# Side-chain swaps in a minibinder against an IS200-like transposase domain

The target was a bacterial transposase IS200-like domain-containing protein.

Target sequence: MTEDKHIFKRHNKTLLLYHIVFPVKYRRSALTPAVENTLKDLCLEIGVCYEMNFIEIGADDNHVHFLIQSIPSMSVTTIVTRIKSITAREIFKKHPEIKLLLWGGNFWTSGFYANTVGQYSNESMIKNYIKEQSVNYKKIYEEQLTLFY

Starting minibinder: EYTLTITFDEEKREIVIDDNGKIRVVKASEPGRVDIKLPNGKTLTVETSPNPKDPSKLIITITVGNAVGIWDADEVTEEDFKINISAMALELQ

No measurements stand behind the structures or binding outcomes below; all are predictions.

## 1. A67P/S86A

With A67P/S86A, binding was expected to decrease relative to the starting design, which served as the first template. Neither design could be placed reliably on the target, so contacts offered no explanation. Proline lacks a backbone NH and generally suits a strand poorly, but its effect in the binder's seventh strand could not be separated from that of the helix swap at Ser86.

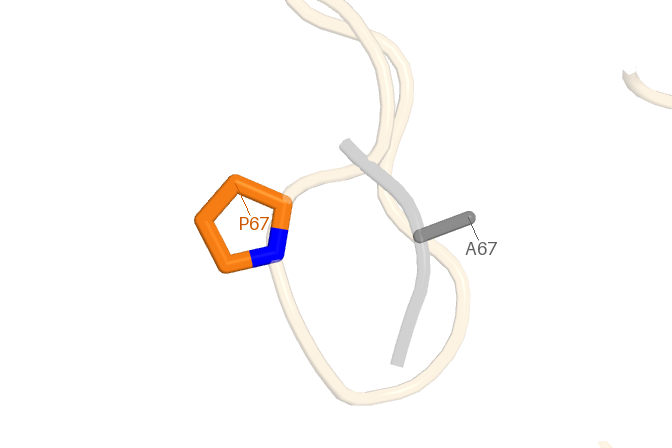
A67P, with the two binders overlaid and no target residue near enough to draw; close-ups show old side chains in gray, new ones in orange and target residues in blue. In every panel, a dashed line is a polar contact in that particular model; the description keeps to bonds found in a majority of the models.

## 2. E75A

For this binder, E75A was predicted to hinder binding. It removed a negative charge from a loop, but the binding mode was uncertain both before and after, leaving the cause unknown.

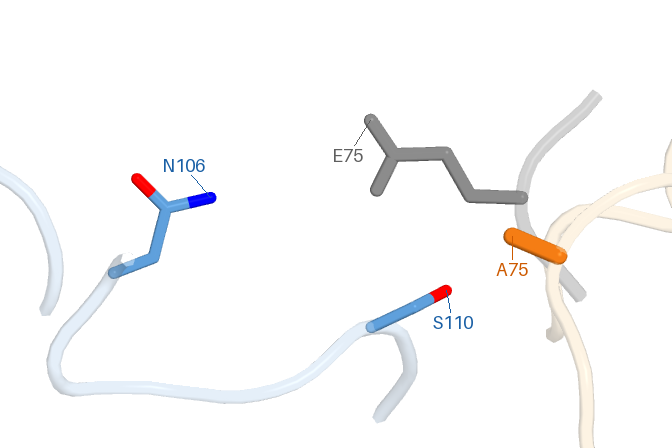
E75A with target residues Asn106 and Ser110.

## 3. A87I

The short version for A87I was likely worse binding. A branched hydrophobic side chain in the binder's helix still produced no trustworthy placement, and the starting design remained the template.

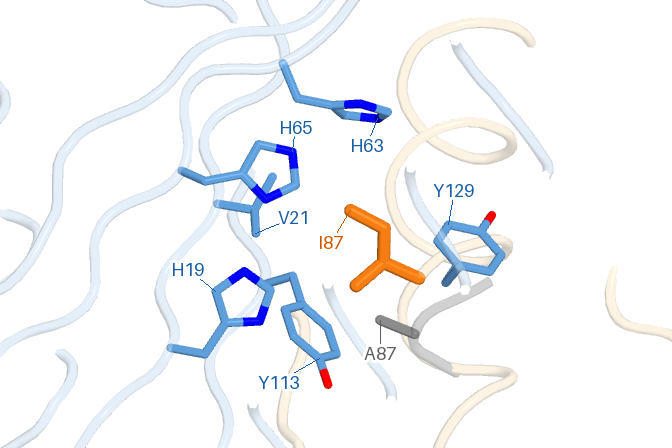
A87I with target residues including His19, His63, Tyr113 and Tyr129.

## 4. N84L

When N84L was applied, predicted binding went up. The binder now had a credible pose, with its Leu84 resting against Tyr113 on a target strand. Leucine favors a helix more than asparagine does and offers a nonpolar surface to an aromatic ring, and either property may have helped. This candidate became the template.

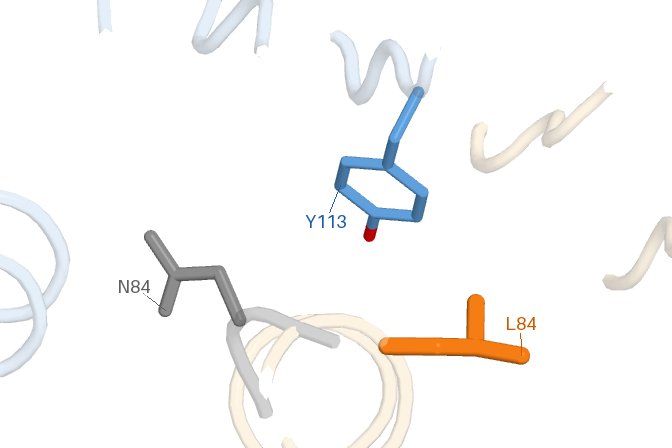
N84L, with the two binders overlaid, beside target Tyr113.

## 5. I83E

With I83E, binding was expected to fall below that of the template. The binder's Ile83 had lain against target Val21 and His63, and with glutamate there the pose became uncertain again. Burying a charge against valine would be costly, which suggested that this helix position needed a hydrophobic side chain.

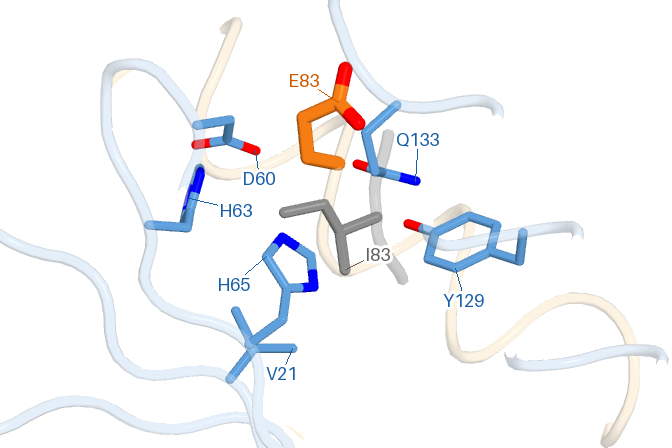
I83E, with the two binders overlaid, among target residues including Val21, Asp60 and His63.

## 6. A67L/G69I

The A67L/G69I pair was predicted to help binding. In the binder's seventh strand, Ala67 had touched target Tyr113 and Asn115, while Gly69 only grazed Phe112 and Tyr113. Both new side chains pressed on Tyr113. The binder also shifted: its Ile83 gained contact with target Pro23 and Asn62 and a backbone hydrogen bond to His63, while its Leu84 left Tyr113.

Alternate residues of a strand point the same way, so the pair plausibly formed one hydrophobic patch against the tyrosine. Neither swap could be credited alone, and both entered the template.

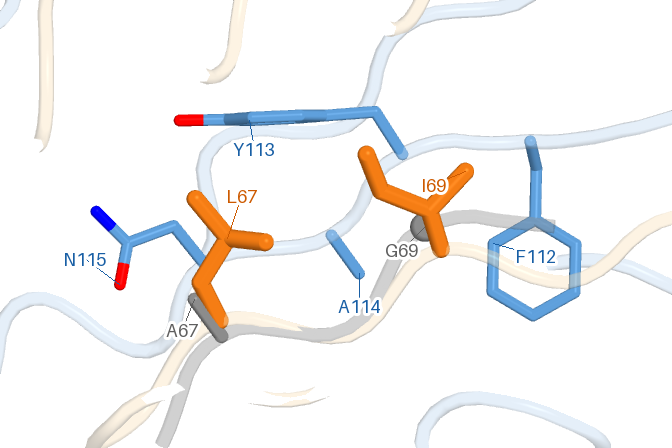
A67L/G69I against the target stretch from Phe112 to Asn115.

## 7. A87W

In short, A87W was likely to bind far better. The binder's Ala87 had reached only target Tyr113. Tryptophan spanned His19, His63, His65 and Tyr113 on the target's strands and Tyr129, Ile130 and Gln133 on its helix. It also hydrogen-bonded to His63 and made backbone hydrogen bonds to both tyrosines.

Elsewhere in the binder, Leu84 returned to target Tyr113, Asp80 bonded to Thr109 and the Ala89 backbone bonded to Tyr129, although Ile83 lost its bond to His63. A broad, flat ring with a hydrogen-bond donor appeared well suited to this aromatic, partly polar pocket. Trp87 was carried forward.

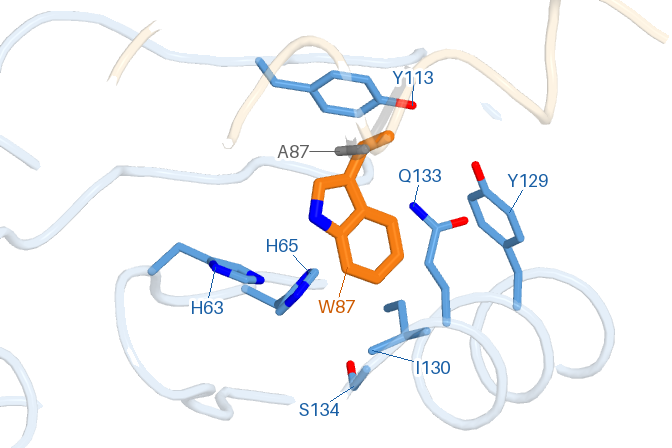
A87W among target residues including His63, His65, Tyr113, Tyr129 and Gln133.

## 8. E75A

When E75A was applied to the new template, predicted binding stayed flat. Either side chain only brushed target Ser110. The binder's Asp80 gained a bond to the Ser110 backbone, while its Ala89 lost the bond to Tyr129 and its Glu91 stopped resting on Asn115. The loss predicted in candidate 2 did not recur, and position 75 looked peripheral in this pose. The template was unchanged.

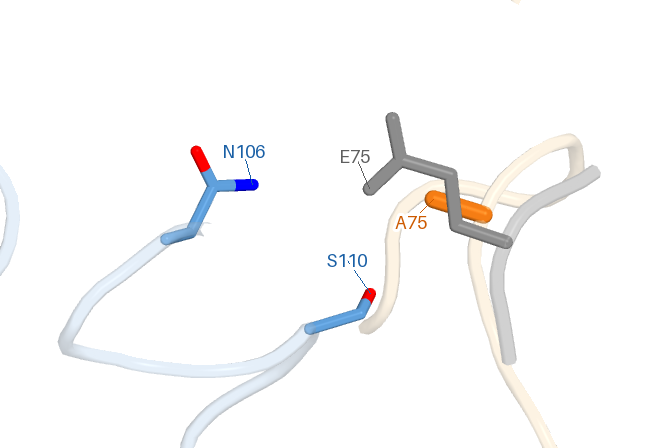
E75A near target Asn106 and Ser110.

## 9. V76E/E79T

With V76E/E79T, binding was expected to drop sharply. The binder's Val76 had skimmed target Ser110, whereas Glu76 hydrogen-bonded to Thr109 and the Gly111 backbone. Thr79 lost the faint contact that Glu79 had made with target Asn62.

The binder's Asp80 traded its bond to Thr109 for a salt bridge with Arg27, and its Trp71 and Asp72 lost their holds on target Gly111 and Ser110. The new polar contacts may have displaced a better arrangement along this target loop, though neither swap was isolated.

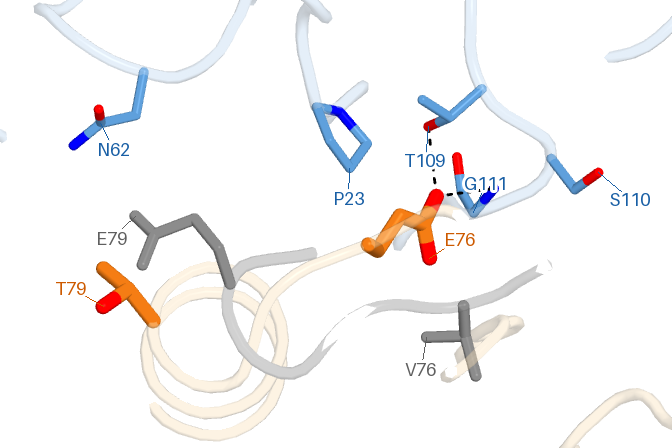
V76E/E79T with target Pro23, Asn62, Thr109, Ser110 and Gly111.

## 10. W87A/E91P

For this binder, W87A/E91P was predicted to hinder binding severely. Ala87 reached only target Val21 and Tyr113. The binder's Glu91 had hydrogen-bonded to target Asn115, while Pro91 merely glanced off Lys127. The pose moved, bringing binder Tyr2, Leu4 and Leu38 to target Tyr129 and breaking contacts at both ends of the seventh strand. Emptying the pocket and placing proline in a helix were both plausible causes.

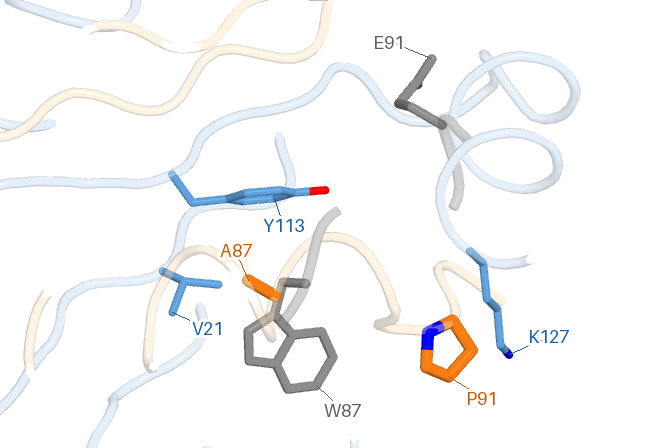
W87A/E91P, with the two binders overlaid, near target Val21, Tyr113 and Lys127.

## 11. E79Q

For E79Q, the forecast was little or no change in binding. Like glutamate, glutamine hardly met target Asn62, so the charge at this helix position seemed unimportant. The swap was not kept.

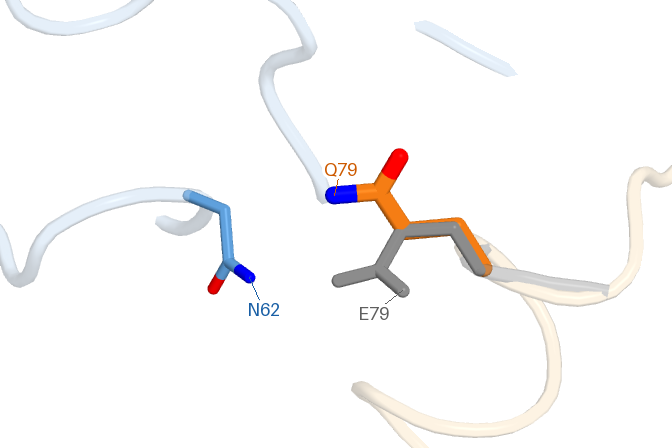
E79Q beside target Asn62.

## 12. W87S

When W87S was applied, predicted binding went down steeply. Of the pocket residues that tryptophan had reached, serine touched only Tyr113. The binder's Asp80, Ala89 and Leu90 also lost contacts with target Thr109, Tyr129 and Met125, respectively. This single swap suggested that Trp87 both filled the pocket and seated the surrounding helix.

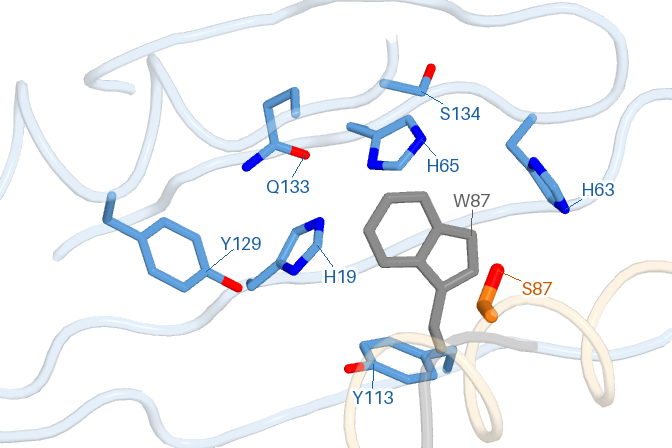
W87S among target residues including His19, His63, His65, Tyr113 and Tyr129.

## 13. W87M

With W87M, binding was expected to decrease, though less than with serine. Methionine still lay against target His63, His65, Tyr113 and Gln133 and kept the backbone bonds to both tyrosines. It lost the packing on His19, Tyr129 and Ile130 and the bond to His63, while binder Leu90 loosened from the target helix. A flexible hydrophobic chain apparently replaced only part of what the ring supplied.

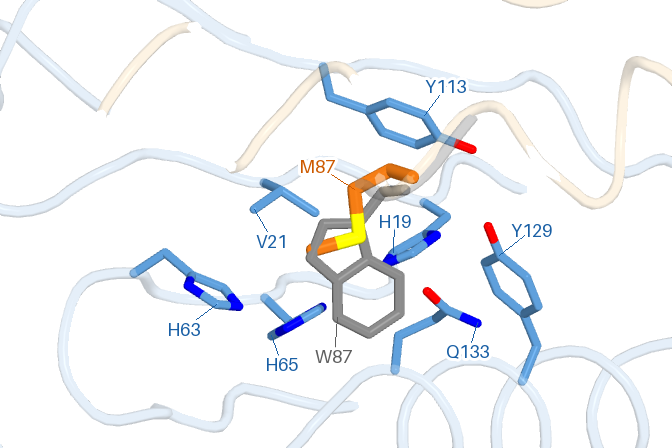
W87M among target residues including His63, His65, Tyr113 and Gln133.

## 14. E79R/A89R

The E79R/A89R pair was predicted to be about neutral for binding. Where Glu79 had scarcely reached target Asn62, Arg79 bonded to the backbones of Val24 and Lys25 and leaned on Lys25. Arg89 kept alanine's backbone bond to target Tyr129, and binder Asp80 gained contact with Pro23. Hydrogen bonds at the rim compete with water, which may explain why they added nothing. The template stood.

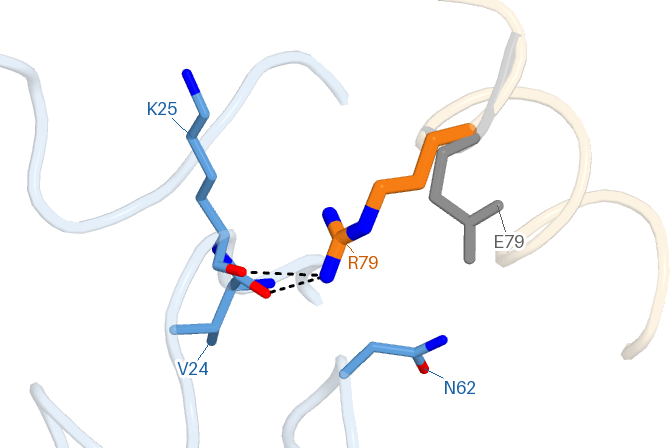
E79R with target Val24, Lys25 and Asn62.

## 15. V68F/E75H

The outlook for V68F/E75H was much worse binding. Phe68 kept valine's backbone pairing with target Ala114 and added packing against the target's Val76, Phe112 and Ala114. His75 lost glutamate's slight touch on target Ser110. In the binder's helix, Ile83 regained its bond to His63, but Asp80, Leu84 and Trp87 lost interactions with target Thr109, Tyr113 and Tyr129, respectively.

Since position 75 had tolerated alanine in this template, the bulky Phe68 was the likelier cause, although histidine was not ruled out.

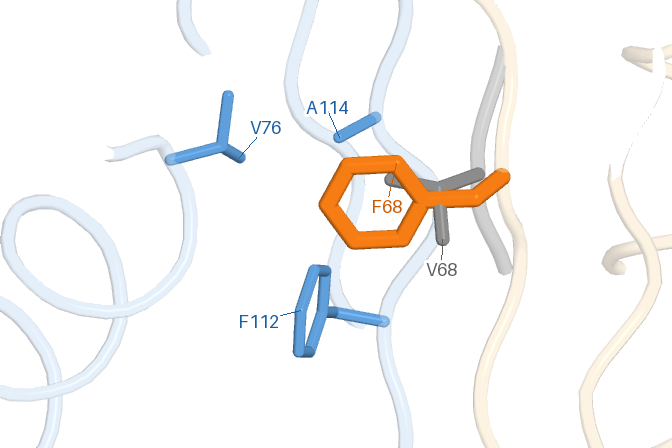
V68F against the target's Val76, Phe112 and Ala114.

## 16. M88Y

When M88Y was applied, predicted binding fell a long way. The binder's Met88 had only skirted target Tyr113 and Tyr129, and tyrosine just grazed Tyr113. The larger changes were nearby: binder Trp87 lost its bond to His63, Leu84 left Tyr113 and Asp80 released Thr109, although Ile83 gained a backbone bond to His63. The rigid ring may have disturbed how the helix sat.

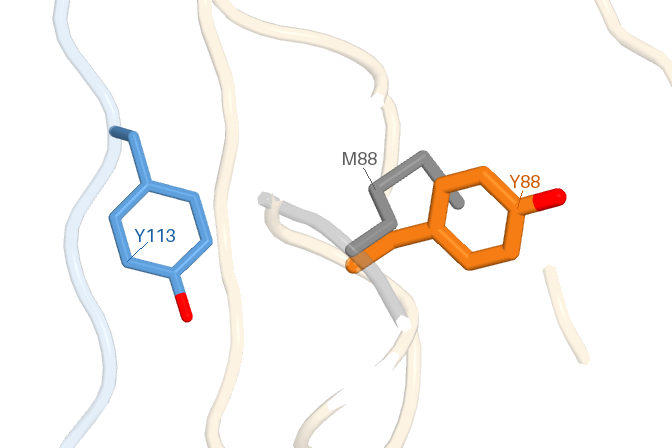
M88Y beside target Tyr113.

## 17. L67Q

With L67Q, binding was expected to stay level with the template. Glutamine kept leucine's packing on target Tyr113, added a hydrogen bond to it and reached Asn115. Binder Val68 and Trp87 gained contact with target Ala114 and Val21, while Leu84, Ala89 and Leu90 lost interactions with Tyr113, Tyr129 and Met125. Gains and losses seemed to cancel, so position 67 did not have to be strictly hydrophobic. Leucine was retained.

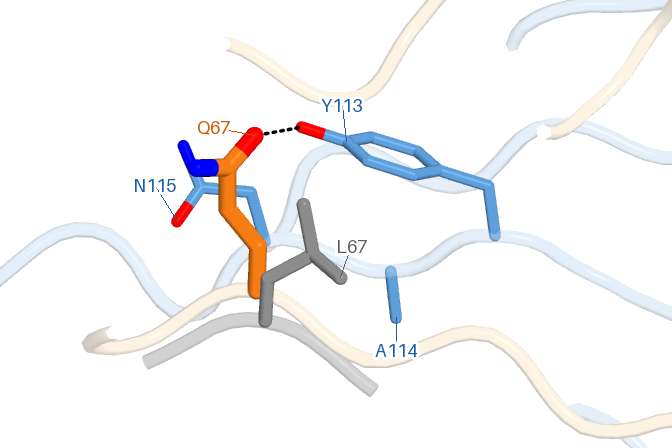
L67Q with target Tyr113, Ala114 and Asn115.

## 18. L67F/I70V

For this binder, L67F/I70V was predicted to hinder binding greatly. Phe67 touched target Asn115 as well as Tyr113, and Val70 kept isoleucine's packing and backbone pairing with Phe112. However, binder Trp71, Asp80 and Leu84 lost their contacts with target Gly111, Thr109 and Tyr113. Crowding by the ring or looser packing by valine could have unsettled the interface, and the contacts did not distinguish between them.

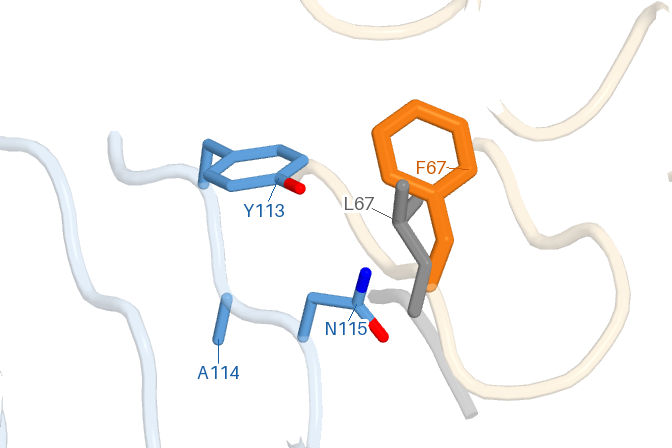
L67F with target Tyr113, Ala114 and Asn115.

## What the predictions favored

The best design was candidate 7, carrying A67L/G69I/N84L/A87W. It had a confidently modelled interface and was predicted to bind far better than the start.

Final sequence: EYTLTITFDEEKREIVIDDNGKIRVVKASEPGRVDIKLPNGKTLTVETSPNPKDPSKLIITITVGNLVIIWDADEVTEEDFKILISWMALELQ

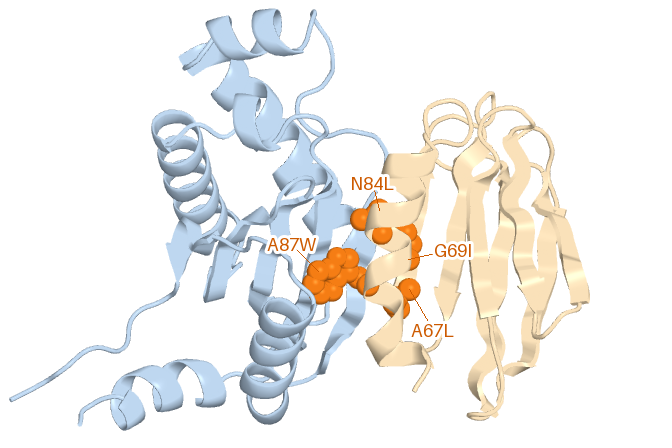
The final complex, with the target in pale blue, the binder in pale orange and side chains that differ from the start as orange spheres.

The predictions favored a binder that paired a strand with the target's sheet and laid a helix beside it. Binder Asn66, Val68 and Ile70 bonded backbone to backbone with target Thr116, Ala114 and Phe112. Binder Leu67, Ile69 and Leu84 gathered around target Tyr113, with glutamine also tolerated at 67, and a hydrophobic Ile83 lay against target Asn62 and His63.

Above all, the predictions favored tryptophan at binder position 87, in the pocket lined by target His19, His63, His65, Tyr113 and Tyr129. Methionine was a partial substitute and serine a poor one. The bond from binder Asp80 to target Thr109 disappeared in most of the large predicted losses, though it may only have marked a well-seated helix. Binder positions 75, 79 and 89 accepted some swaps without gain.

The changes to avoid, on these predictions, were a negative charge at binder position 83, a smaller residue at 87 and tyrosine at 88. Phenylalanine at 67 or 68, glutamate at 76 and proline at 67 or 91 were also suspect, but each was seen only alongside another swap. New contacts were generally not favored when they came at the expense of the established strand and helix contacts.